Client: My target is the small ribosomal subunit protein bS16 from Syntrophus aciditrophicus, and my binder is an antibody Fv.

Target sequence: MAVKIRLARMGAKKKPFYRIVVSDSESPRDGRFLEIVGNYDPGKDPAEVNVKESRLLEWLSKGAKPTLTVSQLLQKKGIKVGA

Starting Fv: VH: EVQLVQSGAEVKKPGSSVKVSCKASGGSFRGSAISWVRQAPGQGLEWMGVIIPKYDKADYAQKFQGRVTITADESTSTAYMELSSLRSEDTAVYYCARDEPDDYLLYFAYWGQGTLVTVSS VL: NFMLTQPHSVSESPGKTVTISCTRSSGNIENDIVQWYQQRPGSAPTTVIYRFDERPSGVPDRFSGSIDSSSNSASLTISGLKTEDEADYYCQSLDSSTTEEVFGGGTKLTVL

Co-folded model of the target and the binder:
């Protein structure tokens, strides 16, 4: 099964808030996720990013592929993706 | 049309176990998320756990961890919830509930009819 | 870990409008999607609102959902009340920290 790590919009209209989720790569944009590995609140100043790092690293080790946006968030948080 | 049909009412003694079935029809069972929710008499709804049959992945509410086991049999499109070490406070109606197959937001779109489990000495 | 608190009961006359609140104890109400369920006596619950304010097919548009960030609450509003709306109503949200579904305590709506 191919899995990806993506943002899922959970916030109300005009109040963006995201979960960082592991999902089946075939799932729709708002489709089923397997696990929540963090959240991202762009409405905070500075923007708030929380990551369940041990869970995230385990999924990365199993070949989960972050989207570009998630990769950028992880880089800002100092979390190495792949290698 | 999605339907969830549950097994019949049960009367159990304290300390025993109960296994409730939930047979699904009218949609993809494999890709669904099947939750179990209970309701004690005169009380509100309480989530117990979920299984996603495609991944054979069950997650449980911490309150029930160690006492509940949720399983699925794809060949019969049936989910099961087994609750062990029964106590009188486990007397409740037990519901299975299912999300929409392509909408992981985990709202409970379809509900079984409920199974009354009575635990009495 | 958060709780969702609802009033125990509300009542209103046919044709009027009622609002049922759902207050989140910690964290922000707008951060986790809120659903609403209706449960008539002796019956299983059914969904009347999902994703804060969307209606499933078959639910009349007199049912609406909203949130208020200042009170940290979600609300179910039922306009044009009918006697058939007499039921228990539950809000629900997923606690992303524990990955557990959280239900409000429920509100008994009486239509007098």
């Amino acid at each position: 099964m191919a899995v990806k790590i993506r943002l899922a919009r959970m916030g109300a209209k005009k109040k963006p808030f995201y979960r960082i989720v592991v999902s089946d790569s075939e799932s729709p944009r708002d489709g089923r996720f397997l696990e929540i590995v963090g959240n991202y609140d762009p409405g905070k100043d500075p923007a708030e990013v929380n990551v369940k790092e041990s869970r995230l690293l385990e999924w990365l080790s199993k070949g989960a592929k972050p989207t570009l946006t998630v990769s950028q968030l992880l880089q800002k948080k100092g979390i190495k993706v792949g290698a | 049309e999605v339907q969830l049909v549950q097994s019949g009412a049960e009367v159990k003694k304290p300390g025993s176990s109960v296994k409730v079935s939930c047979k699904a029809s009218g949609g993809s069972f494999r890709g669904s998320a099947i939750s179990w929710v209970r309701q004690a008499p005169g009380q509100g709804l309480e989530w117990m756990g979920v299984i996603i049959p495609k991944y054979d992945k069950a997650d449980y509410a911490q309150k029930f961890q160690g006492r509940v086991t949720i399983t699925a049999d794809e060949s019969t499109s049936t989910a099961y919830m087994e609750l062990s070490s029964l106590r009188s406070e486990d007397t409740a109606v037990y519901y299975c509930a299912r999300d929409e197959p392509d909408d992981y937001l985990l709202y409970f779109a379809y509900w079984g009819q409920g199974t009354l489990v009575t635990v009495s000495s | 870990n958060f709780m969702l608190t609802q009033p125990h009961s509300v009542s209103e006359s046919p044709g009027k409008t009622v609002t049922i609140s759902c207050t989140r104890s910690s964290g922000n109400i707008e951060n986790d999607i809120v659903q609403w369920y209706q449960q008539r006596p002796g019956s299983a619950p059914t969904t009347v609102i999902y994703r804060f304010d969307e209606r499933p097919s078959g639910v009349p548009d007199r049912f609406s959902g909203s949130i208020d960030s200042s009170s940290n609450s979600a609300s179910l509003t039922i306009s044009g009340l009918k006697t058939e709306d007499e039921a228990d109503y539950y809000c629900q949200s997923l606690d992303s920290s524990t990955t557990e579904e959280v239900f409000g305590g429920g509100t008994k709506l009486t239509v007098l």

Where does the Fv sit?

Consultant: Mostly on loops and strands, which offer charged residues such as K13, R19, D24 and R32 alongside hydrophobic ones such as F17, L34 and I36. Every structure and binding change here is a computed prediction, not an observation. Binder residues carry HC or LC for the heavy or light chain, unprefixed residues are the target's, and numbering is sequential along each chain.

Client: The first step is LC N31Y. The asparagine lies against F17. What does tyrosine do?

Consultant: It is predicted to be neutral, so the start remains the reference, meaning the best design so far. Tyrosine keeps the F17 contact and adds a hydrogen bond to D41, apparently for no net benefit.

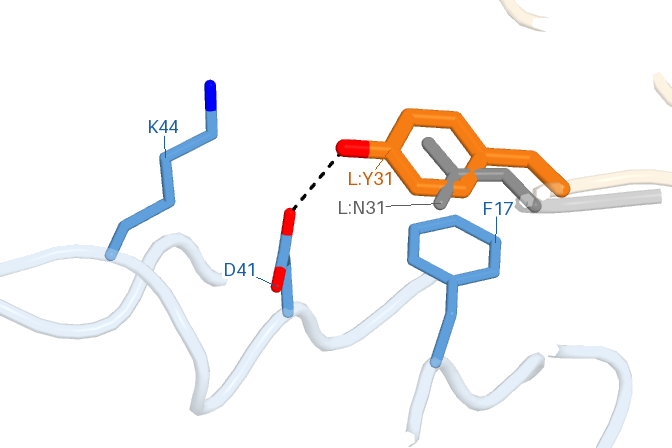
LC N31Y near F17, D41 and K44, with the old side chain gray, the new one orange and target residues blue. Only one of the repeated predictions is pictured each time, with dashes for its possible hydrogen bonds; a bond that most other predictions lack is treated as absent in the text.

Client: LC L94 rests against R19 and hydrogen-bonds to it through the backbone. What about LC L94K?

Consultant: It ranks far worse, and no reliable pose emerges. A positive charge beside the target's arginine is probably repelled.

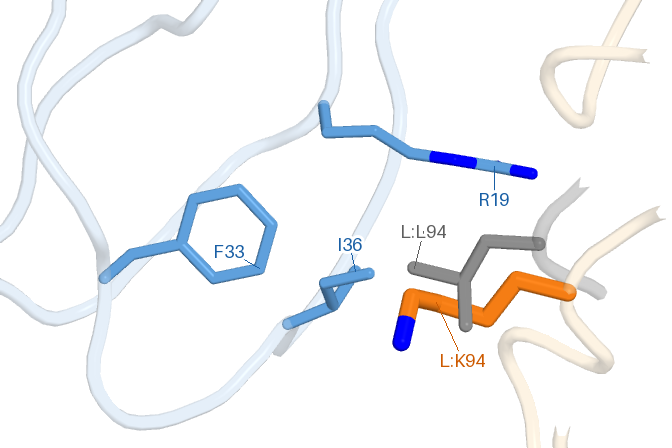
LC L94K with R19, F33 and I36.

Client: And HC D103W, where the aspartate only grazes D30?

Consultant: Predicted affinity is higher, and this becomes the reference. Tryptophan also just grazes D30, but packing appears elsewhere: HC I52 on L34, HC Y55 on V3 and LC L94 on I36. Removing a negative charge near D30 may help the interface settle.

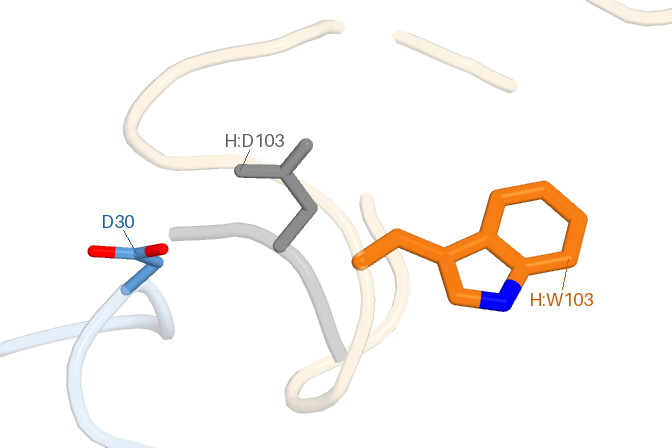
HC D103W beside D30.

Client: So HC I52 now touches L34. How does HC I52V fare?

Consultant: It ranks worse, with an uncertain pose. Valine is one carbon smaller and may fall short of L34.

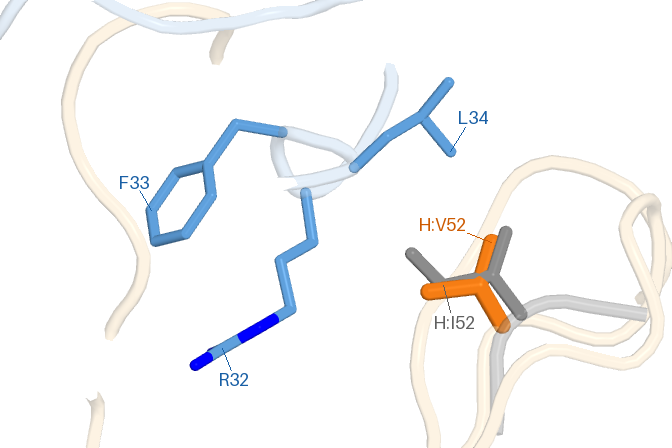
HC I52V with R32, F33 and L34.

Client: HC K57 contacts L34 and W59 and hydrogen-bonds to the L34 backbone. What happens with HC K57R?

Consultant: The substitution is predicted to be deleterious. There is no dependable structure to inspect, but since the charge is conserved, arginine's broader tip may be a poorer fit.

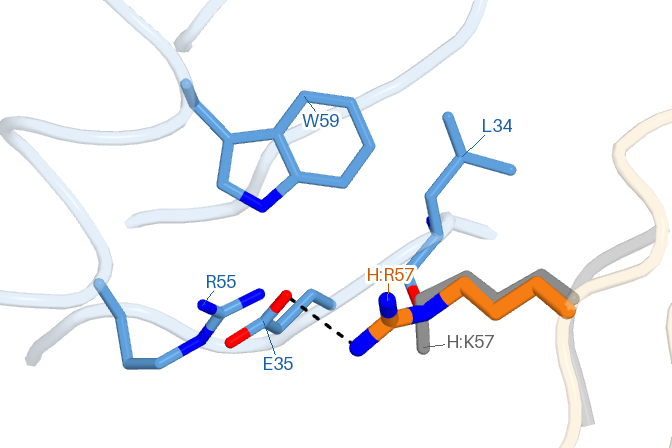
HC K57R with L34, E35, R55 and W59.

Client: Next is LC T99Q. The threonine hardly reaches K52.

Consultant: That gives a predicted gain and is carried forward. Glutamine lies against E35 and I36 and hydrogen-bonds to the I36 backbone. Its extra length likely brings the amide within reach of that strand.

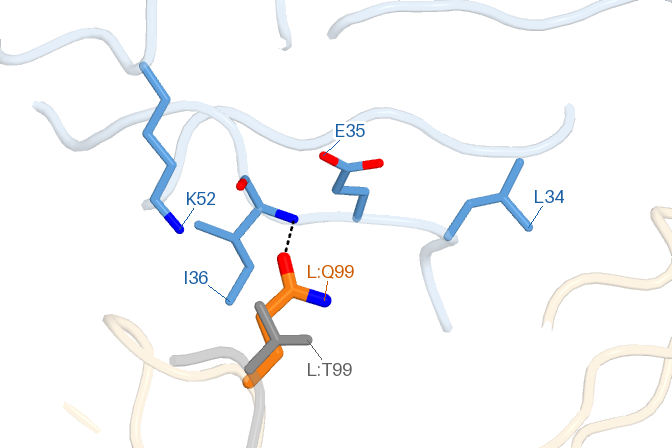
LC T99Q with L34, E35, I36 and K52.

Client: LC D53 forms a salt bridge with K13. What does LC D53K do?

Consultant: Predicted affinity is lower. The lysine finds no lasting partner, and LC F52 loses its contact with A12. Reversing the charge presumably turns attraction to K13 into repulsion.

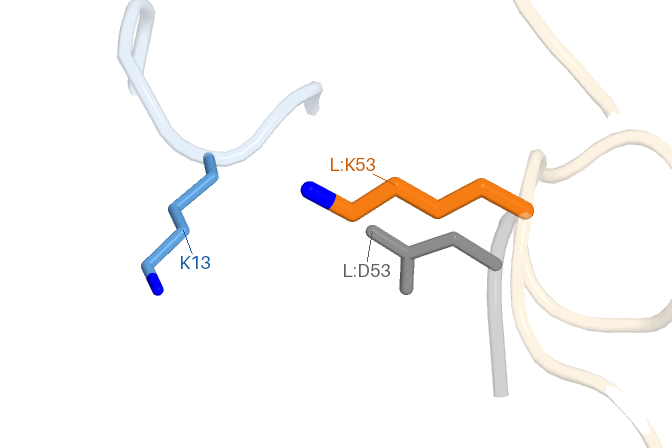
LC D53K beside K13.

Client: What of HC Y55M? The tyrosine touches M1, V3, D24 and L34, with a hydrogen bond to D24.

Consultant: A large predicted loss, with no trustworthy pose. Methionine is hydrophobic but has neither the ring nor the hydroxyl, and this patch probably uses both.

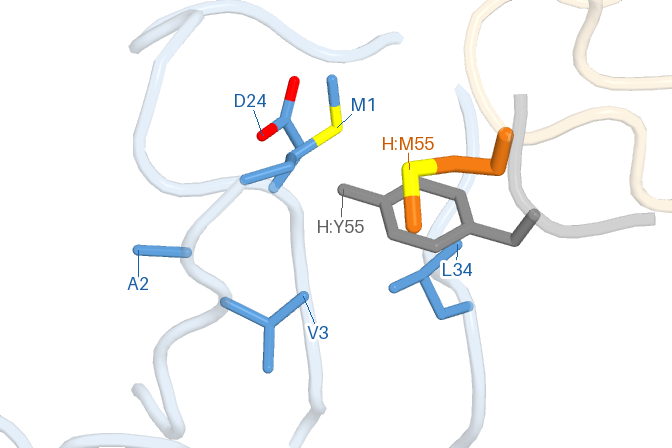
HC Y55M with M1, A2, V3, D24 and L34.

Client: LC E54 makes only glancing contact with K13. How does LC E54Y rank?

Consultant: Far worse, and its placement is unresolved. So slight a contact doesn't explain that drop. Glutamate may attract K13 from a distance, or the ring may not fit.

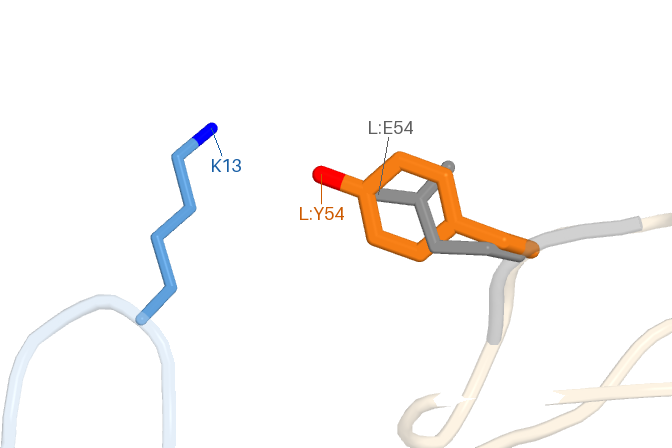
LC E54Y beside K13.

Client: HC A33 sits against R32. What comes of HC A33E?

Consultant: Predicted affinity is much lower. Glutamate merely brushes G31, R32 and F33 and forms no salt bridge. HC L105 gains contact with F33, while HC Y55 loses V3. The spot seems to suit a small side chain better than a complementary charge.

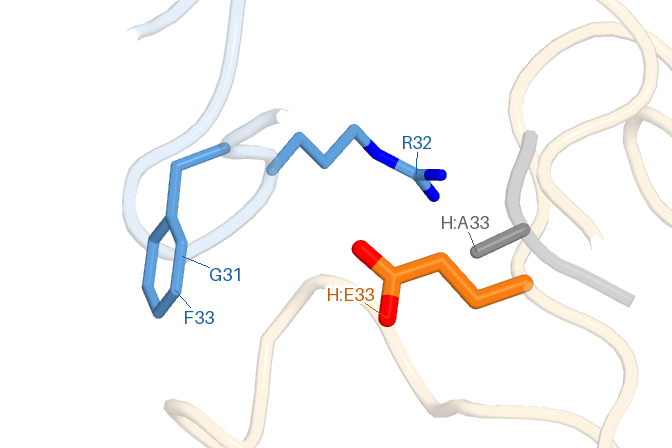
HC A33E with G31, R32 and F33.

Client: In the reference, LC S96 touches R19 and hydrogen-bonds to it. What about LC S96A?

Consultant: It is predicted to be beneficial and joins the reference. Alanine nestles against R19 and I36, and its backbone hydrogen-bonds to K52. Serine has those same contacts in the starting design, so a small nonpolar side chain may simply favor that arrangement.

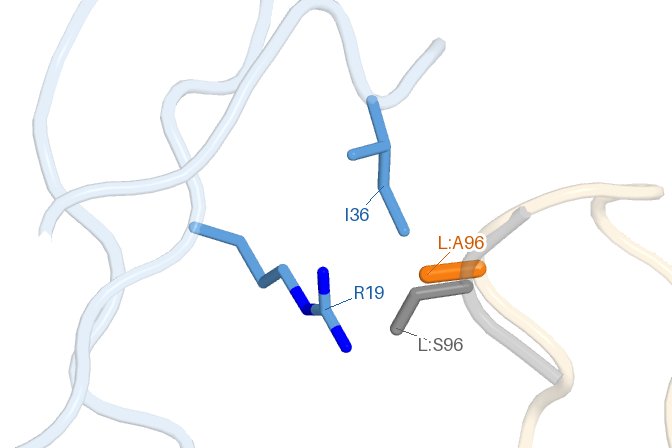
LC S96A with R19 and I36.

Client: And HC L105S? The leucine scarcely meets R32.

Consultant: This step ranks better and is kept. Serine is just as marginal at R32, while LC N31 gains a hydrogen bond to K15. The local contacts don't explain the result, so the effect may be indirect, perhaps through loop shape.

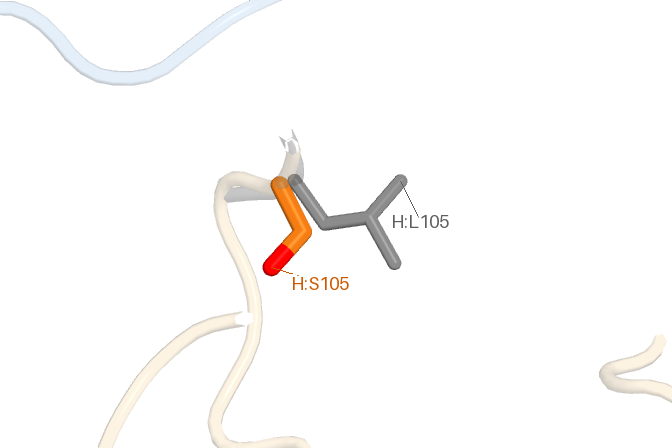
HC L105S, with no target residue close enough to be drawn.

Client: HC Y55 now contacts V3, D24 and L34, still with its hydrogen bond to D24. How does HC Y55L do?

Consultant: It ranks far worse and yields no convincing pose. With methionine faring the same way, hydrophobicity alone seems insufficient here, although neither variant separates the ring's contribution from the hydroxyl's.

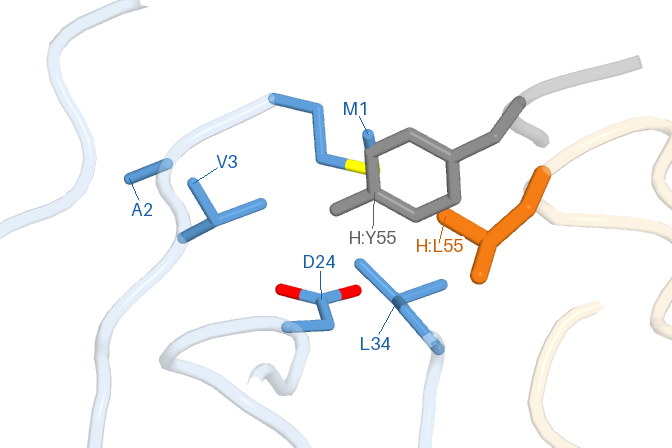
HC Y55L with M1, A2, V3, D24 and L34.

Client: LC F52 lies over G11 and A12. What does LC F52I give?

Consultant: A predicted loss. Isoleucine keeps only G11. Also gone are the backbone hydrogen bond between LC I33 and M10, the LC D53 salt bridge to K13, and the LC A96 contact with R19. The flat ring may hold this target loop in place for its neighbors.

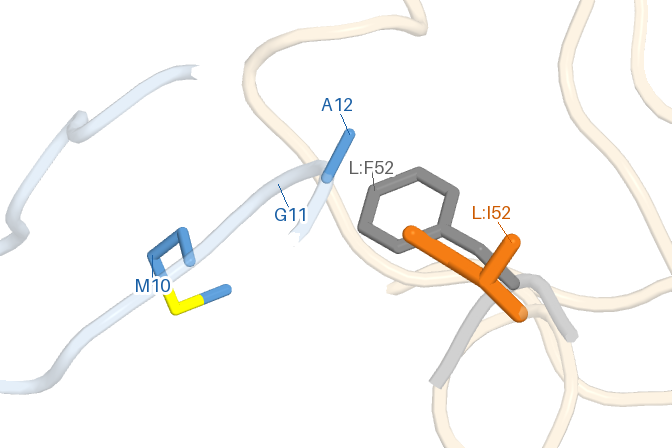
LC F52I with M10, G11 and A12.

Client: LC N31 now hydrogen-bonds to K15 as well as touching F17. What does LC N31Y do in this background?

Consultant: It ranks about level again, so asparagine stays. Tyrosine leans on K15 and F17, and the added packing may offset the lost hydrogen bond.

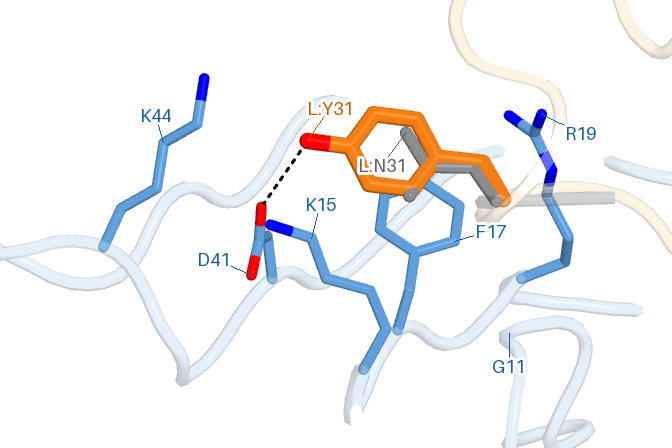
LC N31Y with G11, K15, F17, R19, D41 and K44.

Client: What about LC Q99I? The glutamine contacts E35 and I36 and bonds to the I36 backbone.

Consultant: It is predicted to be strongly deleterious. Isoleucine still touches I36 and its backbone hydrogen-bonds to R32, but the Fv shifts. HC I52 loses L34, HC D99 loses its salt bridge with R32, and LC N31 loses its bond to K15. Glutamine likely anchors the pose in a way that the shorter, branched isoleucine and threonine cannot.

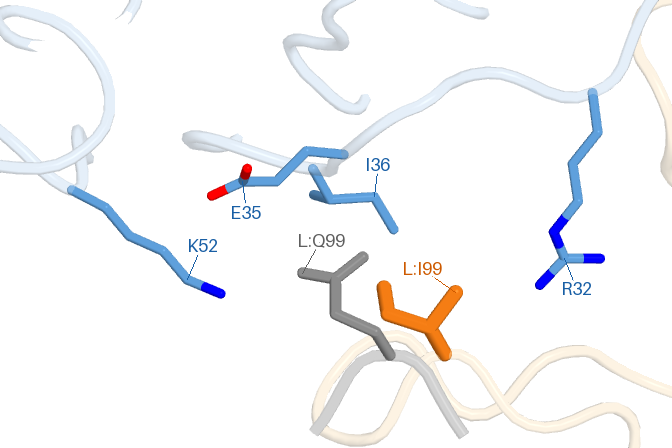
LC Q99I with R32, E35, I36 and K52.

Client: LC A96 touches R19 and I36, with a backbone bond to K52. How does LC A96D compare?

Consultant: Predicted affinity is far lower. Aspartate keeps the R19 and K52 contacts and even forms a salt bridge with R19, which LC L94 also touches, but it loses I36. Burying a charge near that hydrophobic residue may cost more than the bridge returns.

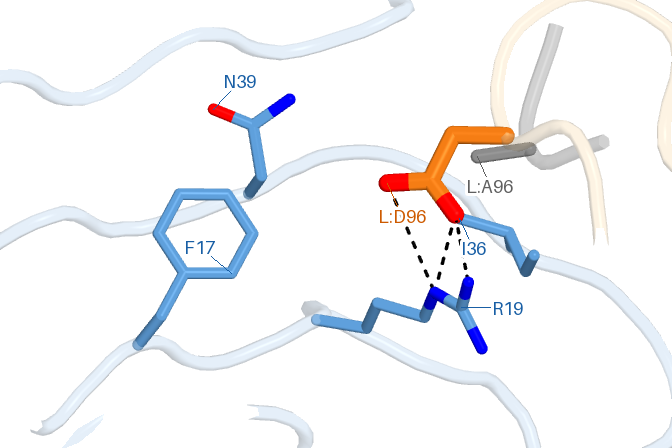
LC A96D with F17, R19, I36 and N39.

Client: HC K54 makes a salt bridge with D24. What follows from HC K54H?

Consultant: A large predicted loss, with no well-defined pose. Histidine is shorter and mostly uncharged at neutral pH, so it probably cannot maintain the bridge.

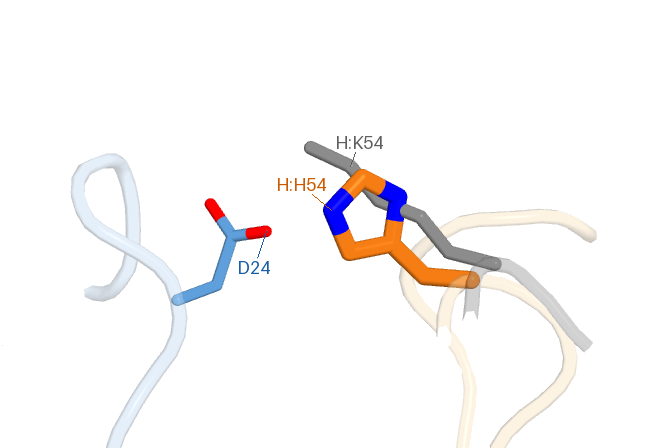
HC K54H beside D24, with the variant laid onto the earlier design's pose.

Client: Which design ranks best overall?

Consultant: The one carrying HC D103W/L105S and LC S96A/T99Q, which ranks far better than the start. In its confidently modelled interface, HC W103 lies against D24, S27 and R32 and shares a backbone hydrogen bond with R32, while LC E54 joins LC D53 in bridging to K13.

Final Fv: VH: EVQLVQSGAEVKKPGSSVKVSCKASGGSFRGSAISWVRQAPGQGLEWMGVIIPKYDKADYAQKFQGRVTITADESTSTAYMELSSLRSEDTAVYYCARDEPDWYSLYFAYWGQGTLVTVSS VL: NFMLTQPHSVSESPGKTVTISCTRSSGNIENDIVQWYQQRPGSAPTTVIYRFDERPSGVPDRFSGSIDSSSNSASLTISGLKTEDEADYYCQSLDASTQEEVFGGGTKLTVL

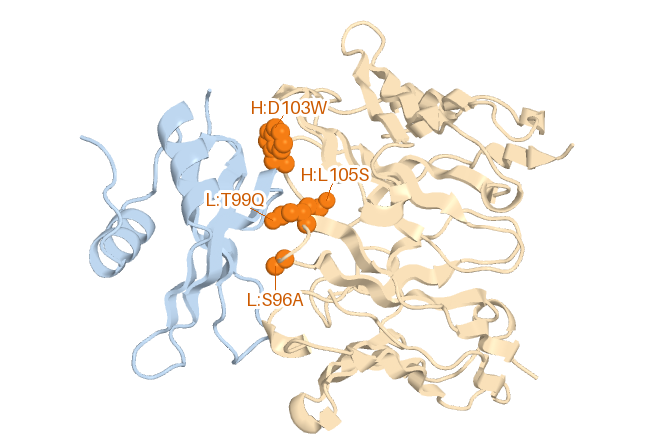
The final complex, with the target pale blue, the binder pale orange and side chains that differ from the start as orange spheres.

Client: So what does this target want from a binder?

Consultant: Around D24 and L34, the predictions favor lysines at HC 54 and HC 57, tyrosine at HC 55 and isoleucine at HC 52. Near R32 they favor a small alanine at HC 33, tryptophan at HC 103 and serine over leucine at HC 105. HC D99 pairs with R32 and LC D32 with R19, though no substitution tests either.

Along R19 and I36, they prefer leucine at LC 94, alanine at LC 96 and a glutamine at LC 99 that reaches the target's backbone. The loop from G11 to K13 is best matched by an aromatic ring at LC 52 and acids at LC 53 and LC 54. LC 31 accepts either asparagine or tyrosine.

They disfavor replacing those contact rings with nonaromatic side chains, breaking existing salt bridges and placing lysine beside K13 or R19. They also disfavor acids at HC 33 and LC 96, even with a target arginine next door.